Side-chain substitutions in a minibinder against a periplasmic amino acid-binding protein

The binder covers a surface made of an exposed β-strand, the loops beside it and a neighbouring helix. This surface belongs to the periplasmic component of an amino acid ABC-type transporter/signal transduction system from Gammaproteobacteria. All structures and binding effects described here are computed, not measured.

Target sequence: MMYRLTVLLFCFFIVQSAVAEQKAQSQLQISTPVWPGFTNADGTGAYADLFQLIYPKDQTELVWHFSNFGRAIHLVQQGKHHMVPGLSAYESGNEHQGLLLSAHPFDFDLIVAIYDPTHTAPPQLELLKQHKLAWDLAYDLHLVLGLPEKGYEVLDIKQGLELVKNRRVDIYLAEKSELHQYLKGEGAVQLQPLRYQEMLRDPIYLAFADNESGRLFKALWDKRFLSLYKTGQLKQFYQTYPQLTLPNLH

Starting binder, 63 residues: MSRARRIFRELAKRPGIRMTLHFDDDGYYEATYRIDGQRFKLYEDAADLTDEEIAELKAFAAR

Modelled complex:
Amino acid sequence: MMYRLTVLLFCFFIVQSAVAEQKAQSQLQISTPVWPGFTNADGTGAYADLFQLIYPKDQTELVWHFSNFGRAIHLVQQGKHHMVPGLSAYESGNEHQGLLLSAHPFDFDLIVAIYDPTHTAPPQLELLKQHKLAWDLAYDLHLVLGLPEKGYEVLDIKQGLELVKNRRVDIYLAEKSELHQYLKGEGAVQLQPLRYQEMLRDPIYLAFADNESGRLFKALWDKRFLSLYKTGQLKQFYQTYPQLTLPNLH
Amino acid sequence: MSRARRIFRELAKRPGIRMTLHFDDDGYYEATYRIDGQRFKLYEDAADLTDEEIAELKAFAAR
Repeated sequence: MMYRLTVLLFCFFIVQSAVAEQKAQSQLQISTPVWPGFTNADGTGAYADLFQLIYPKDQTELVWHFSNFGRAIHLVQQGKHHMVPGLSAYESGNEHQGLLLSAHPFDFDLIVAIYDPTHTAPPQLELLKQHKLAWDLAYDLHLVLGLPEKGYEVLDIKQGLELVKNRRVDIYLAEKSELHQYLKGEGAVQLQPLRYQEMLRDPIYLAFADNESGRLFKALWDKRFLSLYKTGQLKQFYQTYPQLTLPNLH
Repeated sequence: MSRARRIFRELAKRPGIRMTLHFDDDGYYEATYRIDGQRFKLYEDAADLTDEEIAELKAFAAR
């Protein structure tokens, strides 16, 4: 009689532990900036929808933590959050410490050079190192572009455009989709008389915490992203979002 | 318009949003809010805010 009661209590405890573990595995802690049209502050956007396609809502709740990009990366490196989207694969770099990149890129950054045509000839990728450059804080485009020096860092596109107009820098480097969102809003007048030239199409990855839960979410991403790619479902999804570009996974 | 003001104007379009706002000693603020039962956190540098923008955030959080 006493052994049967002990076994029942042990089985009940095991069942409760399994339920608690299953619930804990159902939350993906995402660390990201607010990127209008991609990761909106209300949990909408092209990346929000893509992530929910890969992590189905009945299996995974997305939990959003918004901050600047540098802080978002740092929180994942510390294991406080599971994933940060939008990292480049550098040839080498300490920015990937404590991070595991997704097996494949999920999108591209289109890097554009914004310049004053009365002062600077249309920029060429191979000649960027000859110019005074600026870009947004923590974008570290010198690593992406193989440049010898870190550029001047600004907080947003408005500051970057002002530096070019005031001749504090020759070129402001930005991501094309972010520039286009700025131009749709208040920024269209502020671009004048500046122009922009496309420099590079840079594949971008998800970065996961190098711990047990981060590795679990990375494995789920890699498997399902590739599975949906092979069935053509990922192509259909990307076709509904003009701001997304599906990488070639060959 | 500051980045923070743009974010809060987009959030304000949604009916029934309530926000808890906390400014820390390091010059950052944390906003916690809910949409359809889902919880969100936003952590941003307050150094980019004018006194008017800080008052706007506090008024939004108090409604």

The binder's third strand pairs with the target strand through backbone hydrogen bonds to target W64 and F66. Its first helix and second strand lie against target loop residues V34, A41 and D42. Each variant is compared with the reference, the best design so far, which is initially the starting binder.

1. K41S shortens a residue in the binder's third strand whose backbone hydrogen-bonds to target W64 and F66. The variant is predicted to engage the target more strongly than the reference does. Serine keeps the backbone bonds and adds a hydrogen bond to target H65, while binder R39 gains packing against target V63 and a backbone bond to target W64. A short hydroxyl side chain probably suits the close approach of the two strands better than a long, flexible lysine. K41S is carried forward.

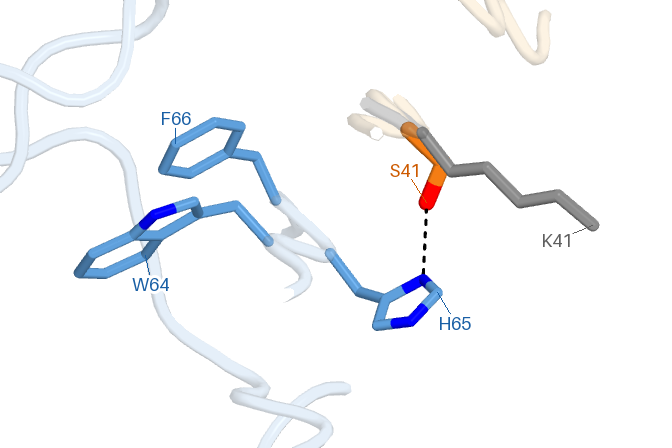
K41S beside target W64, H65 and F66, with the old side chain in gray, the new one in orange and target residues in blue. In every panel, a dashed line is a polar contact in that particular model; only those that persist from model to model count as bonds in the text.

2. F40L replaces a third-strand aromatic ring that packs against target A41, D42, G43, W64 and F66. The variant's predicted affinity is far lower than that of the reference. The binder shifts, leucine finds no lasting contact, and the contacts of binder L11 with target D42 and binder Q38 with target L62 disappear. Hydrophobicity alone seems insufficient: a smaller, branched side chain may be unable to bridge the target's loop and strand as the flat ring does.

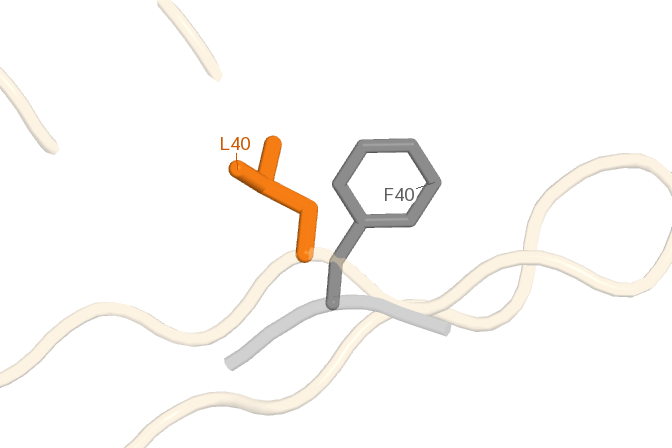
F40L, with the reference superimposed on the variant's pose and no target residue near enough to draw.

3. F40Q puts a polar amide in place of the same ring, between the target loop and target W64 and F66. Predicted binding is severely impaired. The variant has no reliable placement on the target, so its contacts cannot be described. Glutamine probably offers too little nonpolar surface, and burying its amide would cost hydrogen bonds to water.

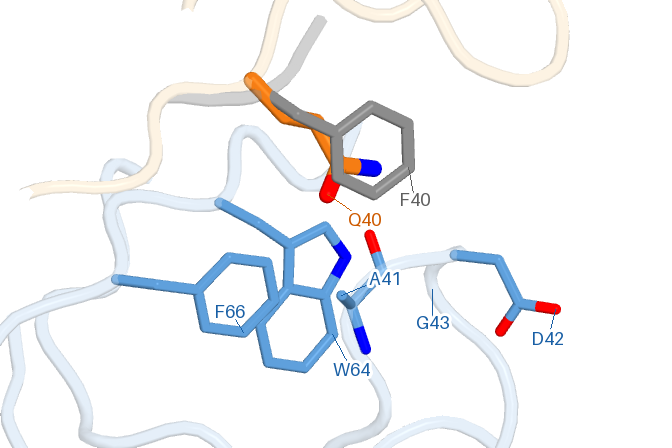
F40Q overlaid on the reference pose, with target A41, D42, G43, W64 and F66.

4. D45V removes a negative charge from a third-strand position that only grazes target L155. The computed result is a large loss of binding, with no dependable arrangement of the complex. Valine might seem a natural partner for leucine, and the faint original contact does not explain the loss. The aspartate may help shape the binder itself.

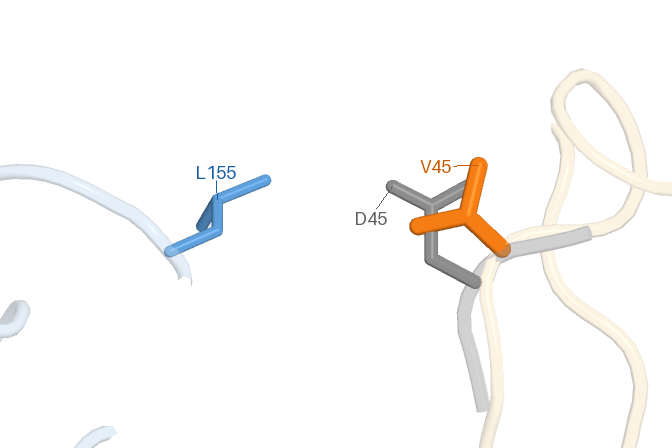
D45V overlaid on the reference pose, with target L155.

5. F40R introduces a long, positive side chain where the ring packs against target A41, D42, G43, W64 and F66. With this substitution the binder is expected to grip far worse, and no convincing binding mode emerges. Although target D42 offers an opposite charge nearby, charge pairing apparently cannot replace the packing of the ring.

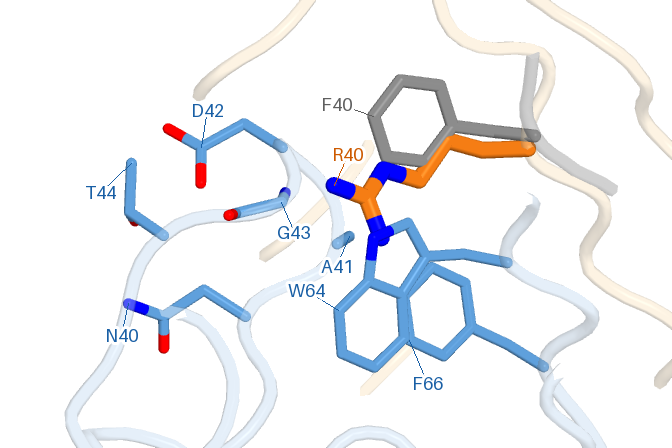
F40R overlaid on the reference pose, with target N40 to T44, W64 and F66.

6. R5F exchanges an arginine in the binder's first helix, which has no persistent target contact, for an aromatic residue. The variant is predicted to engage the target more strongly than the reference. Phenylalanine makes no persistent contact either, so the interface does not account for the gain; an effect on the binder's own packing is one possibility. R5F joins K41S in the reference.

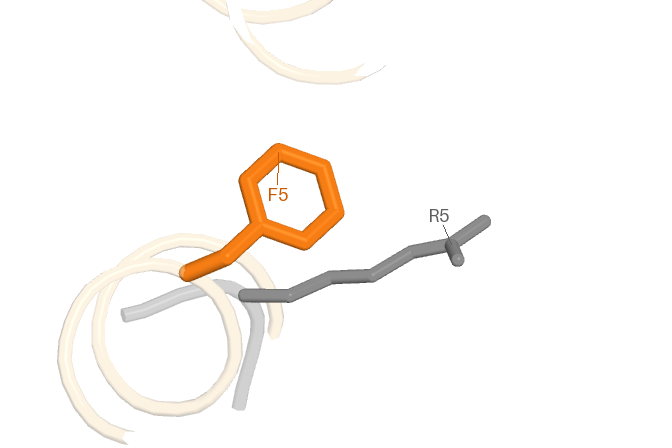
R5F, with no target residue near enough to draw.

7. I35N makes a polar residue of a second-strand isoleucine that packs against target D42. The variant's affinity is computed to be much lower, and its position on the target is unresolved. Isoleucine probably serves both as a packing surface for the target loop and as a β-branched residue that favors a strand. Asparagine is poorer in both roles.

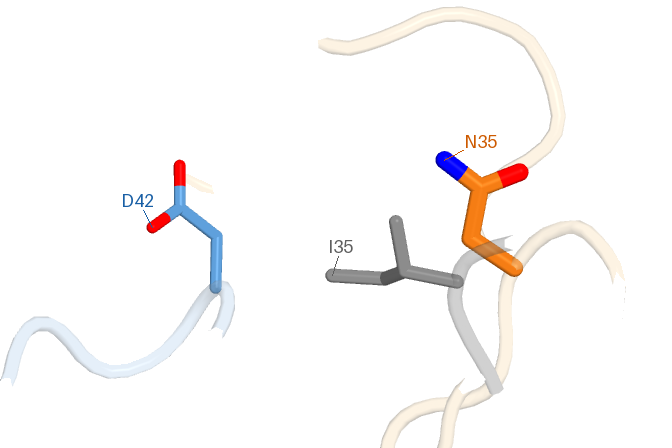
I35N overlaid on the reference pose, with target D42.

8. F40E places a negative charge at the ring position, which in the current reference contacts target D42, G43, W64 and F66. Binding is predicted to suffer greatly, and no trustworthy complex is obtained. Repulsion from target D42 may contribute. However, nonpolar, neutral polar and positive replacements also fare badly, so loss of the aromatic ring is the likelier common cause.

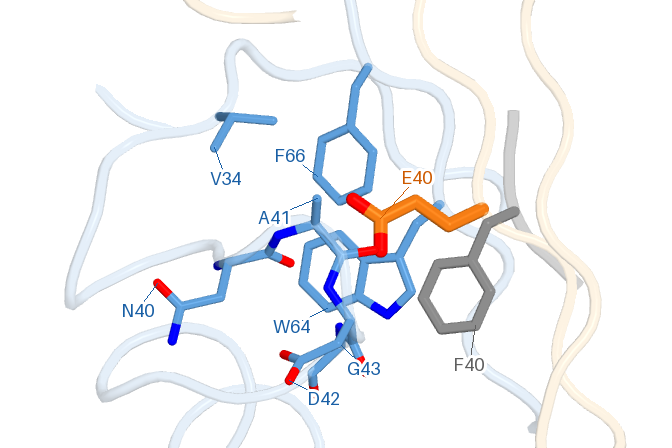
F40E overlaid on the reference pose, with target V34, N40 to G43, W64 and F66.

9. R3Q neutralizes a first-helix arginine that hydrogen-bonds to the backbone of target V34. The computed result is essentially unaltered binding. Glutamine only brushes target V34, and binder R14 no longer packs against target D42. The original hydrogen bond seems to be worth little, perhaps because water can readily replace it. The reference keeps R3.

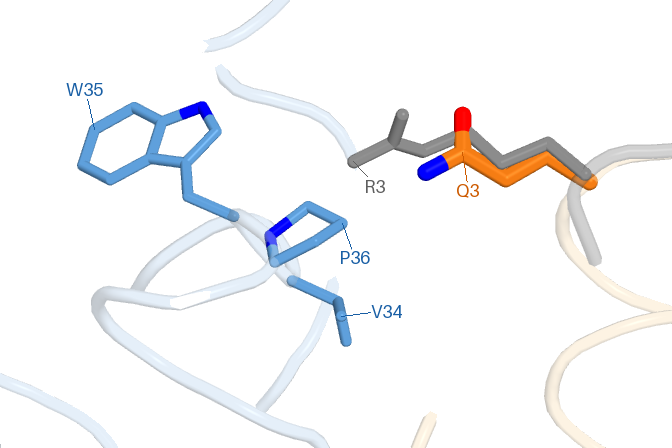
R3Q beside target V34, W35 and P36.

10. I35P puts proline into the binder's second strand, at the position that packs against target D42. The binder is expected to grip the target far worse, and it takes up no well-defined position. Proline lacks a backbone amide hydrogen and may distort the sheet. Taken with I35N, the result suggests a need for both strand compatibility and isoleucine's nonpolar bulk.

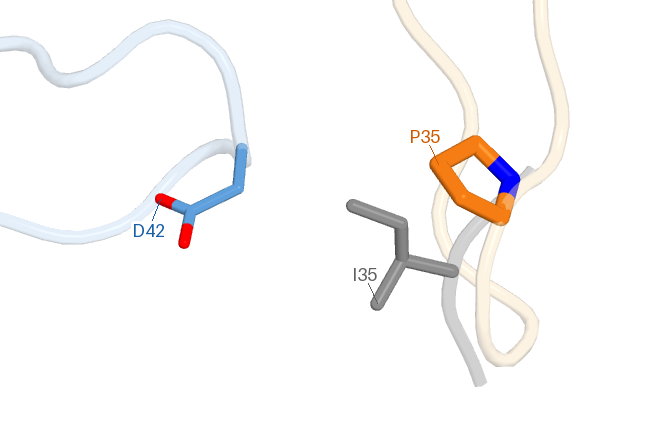
I35P in close-up, with target D42.

11. L42V trims one carbon from a third-strand residue that packs against target F66. The variant is predicted to engage the target much less strongly than the reference. Valine still touches target F66, binder F40 gains contact with target A41, and binder E44 reaches target S67 and N68. However, binder L11 leaves target A41 and D42, and binder R14 stops packing against target D42. Leucine's longer reach may support the fit that holds the binder's helix against the target loop, and the new contacts evidently do not compensate.

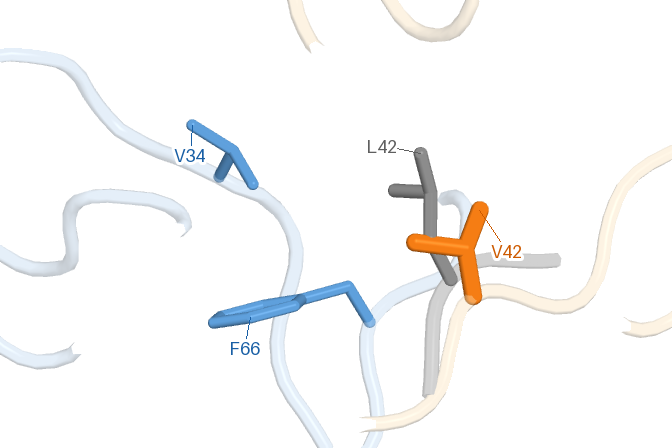
L42V beside target V34 and F66.

12. E44I replaces a third-strand glutamate that has no lasting target contact with a nonpolar, β-branched residue. The variant's predicted affinity is higher than that of the reference. Isoleucine makes no lasting contact itself, but binder D24 and D26 now form salt bridges with target R71, and D26 also packs against it. Binder Y43 gives up its packing on target R71, as binder L11 and R14 do on target D42. The benefit is probably indirect: isoleucine may steady the strand and let the two aspartates settle beside the target arginine. E44I is carried forward.

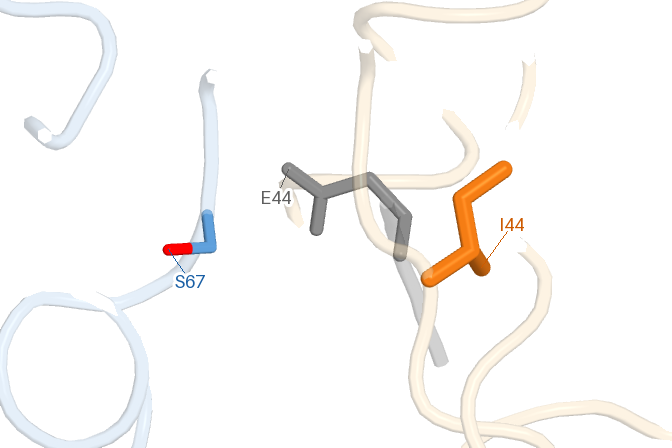
E44I beside target S67.

13. R39K keeps the positive charge at a third-strand position that lightly touches target Q27, V63 and W64. Predicted binding is preserved. Lysine skims target V63 and W64 but no longer reaches target Q27, which suggests that arginine's guanidinium group contributes little. The reference is unchanged.

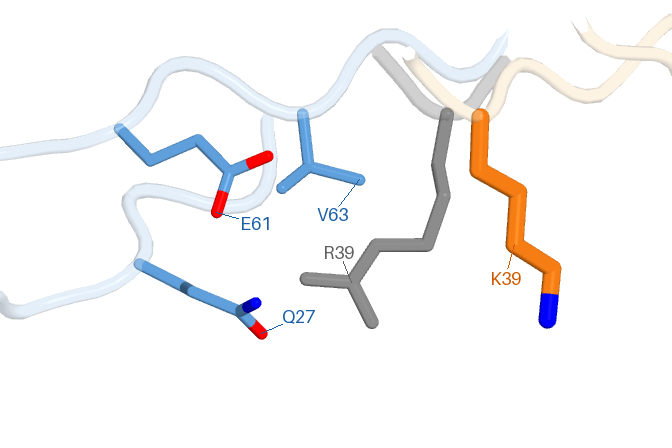
R39K beside target Q27, E61 and V63.

14. Y33M replaces a second-strand tyrosine that hydrogen-bonds to the backbone of target A41. The computed result is greatly impaired binding, with no credible placement of the binder. Methionine has neither the hydroxyl group nor the rigid ring that positions it. Either loss could be responsible, and this variant does not separate them.

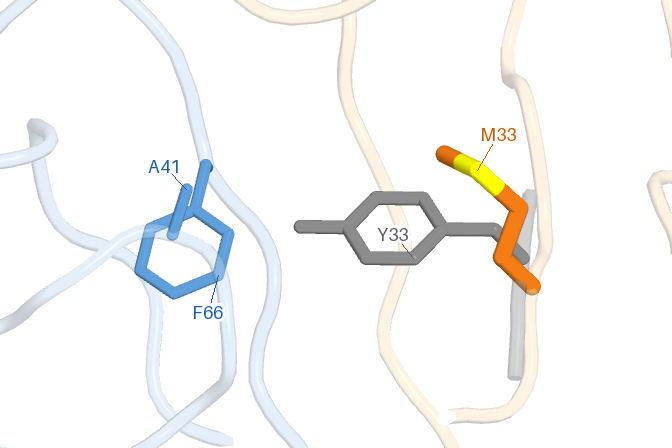
Y33M overlaid on the reference pose, with target A41 and F66.

15. R39S removes both length and charge from the arginine that grazes target Q27, V63 and W64. The binder is expected to grip about as well as before. Serine retains only a faint contact with target W64. Together with R39K, this suggests that neither length nor positive charge matters much here. The reference keeps R39.

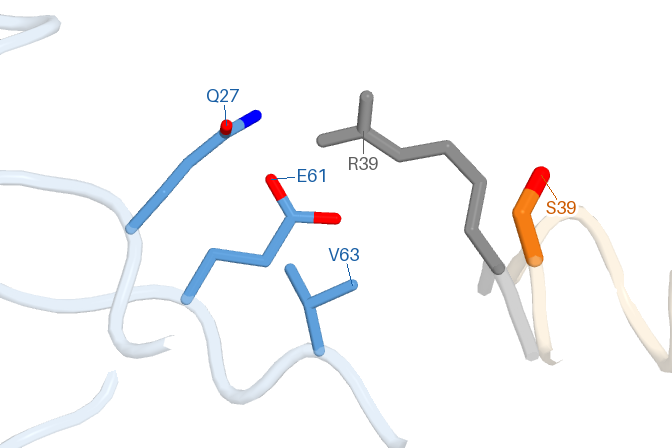
R39S beside target Q27, E61 and V63.

The best design overall combines R5F, K41S and E44I. It is predicted to bind far better than the starting binder, with a confidently modelled interface.

Final binder: MSRAFRIFRELAKRPGIRMTLHFDDDGYYEATYRIDGQRFSLYIDAADLTDEEIAELKAFAAR

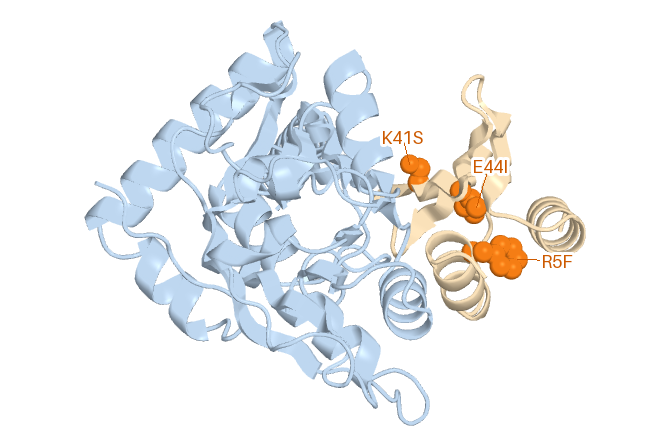
The final complex, with the target in pale blue, the binder in pale orange and side chains that differ from the start as orange spheres.

The predictions favor a binder that pairs its strand with target W64 and F66 through the backbone of positions 41 and 43, supported by closely fitting side chains. Binder position 40 needs phenylalanine's broad ring between the target's loop and strand. Position 41 favors a small hydrogen-bonding residue facing target H65, and position 42 favors leucine against target F66. Along the target loop, the preferred binder residues are tyrosine at 33, bonding to the backbone of target A41, and isoleucine at 35, packing on target D42.

In the final model, acidic binder residues at 24 and 26 pair with target R71, although they are not tested directly. Phenylalanine at binder position 5 and isoleucine at 44 appear to help indirectly, while positions 3 and 39 tolerate the polar replacements tried. The predictions argue against aliphatic, polar or charged replacements for binder F40, asparagine or proline at 35, methionine at 33, and valine at either 42 or 45.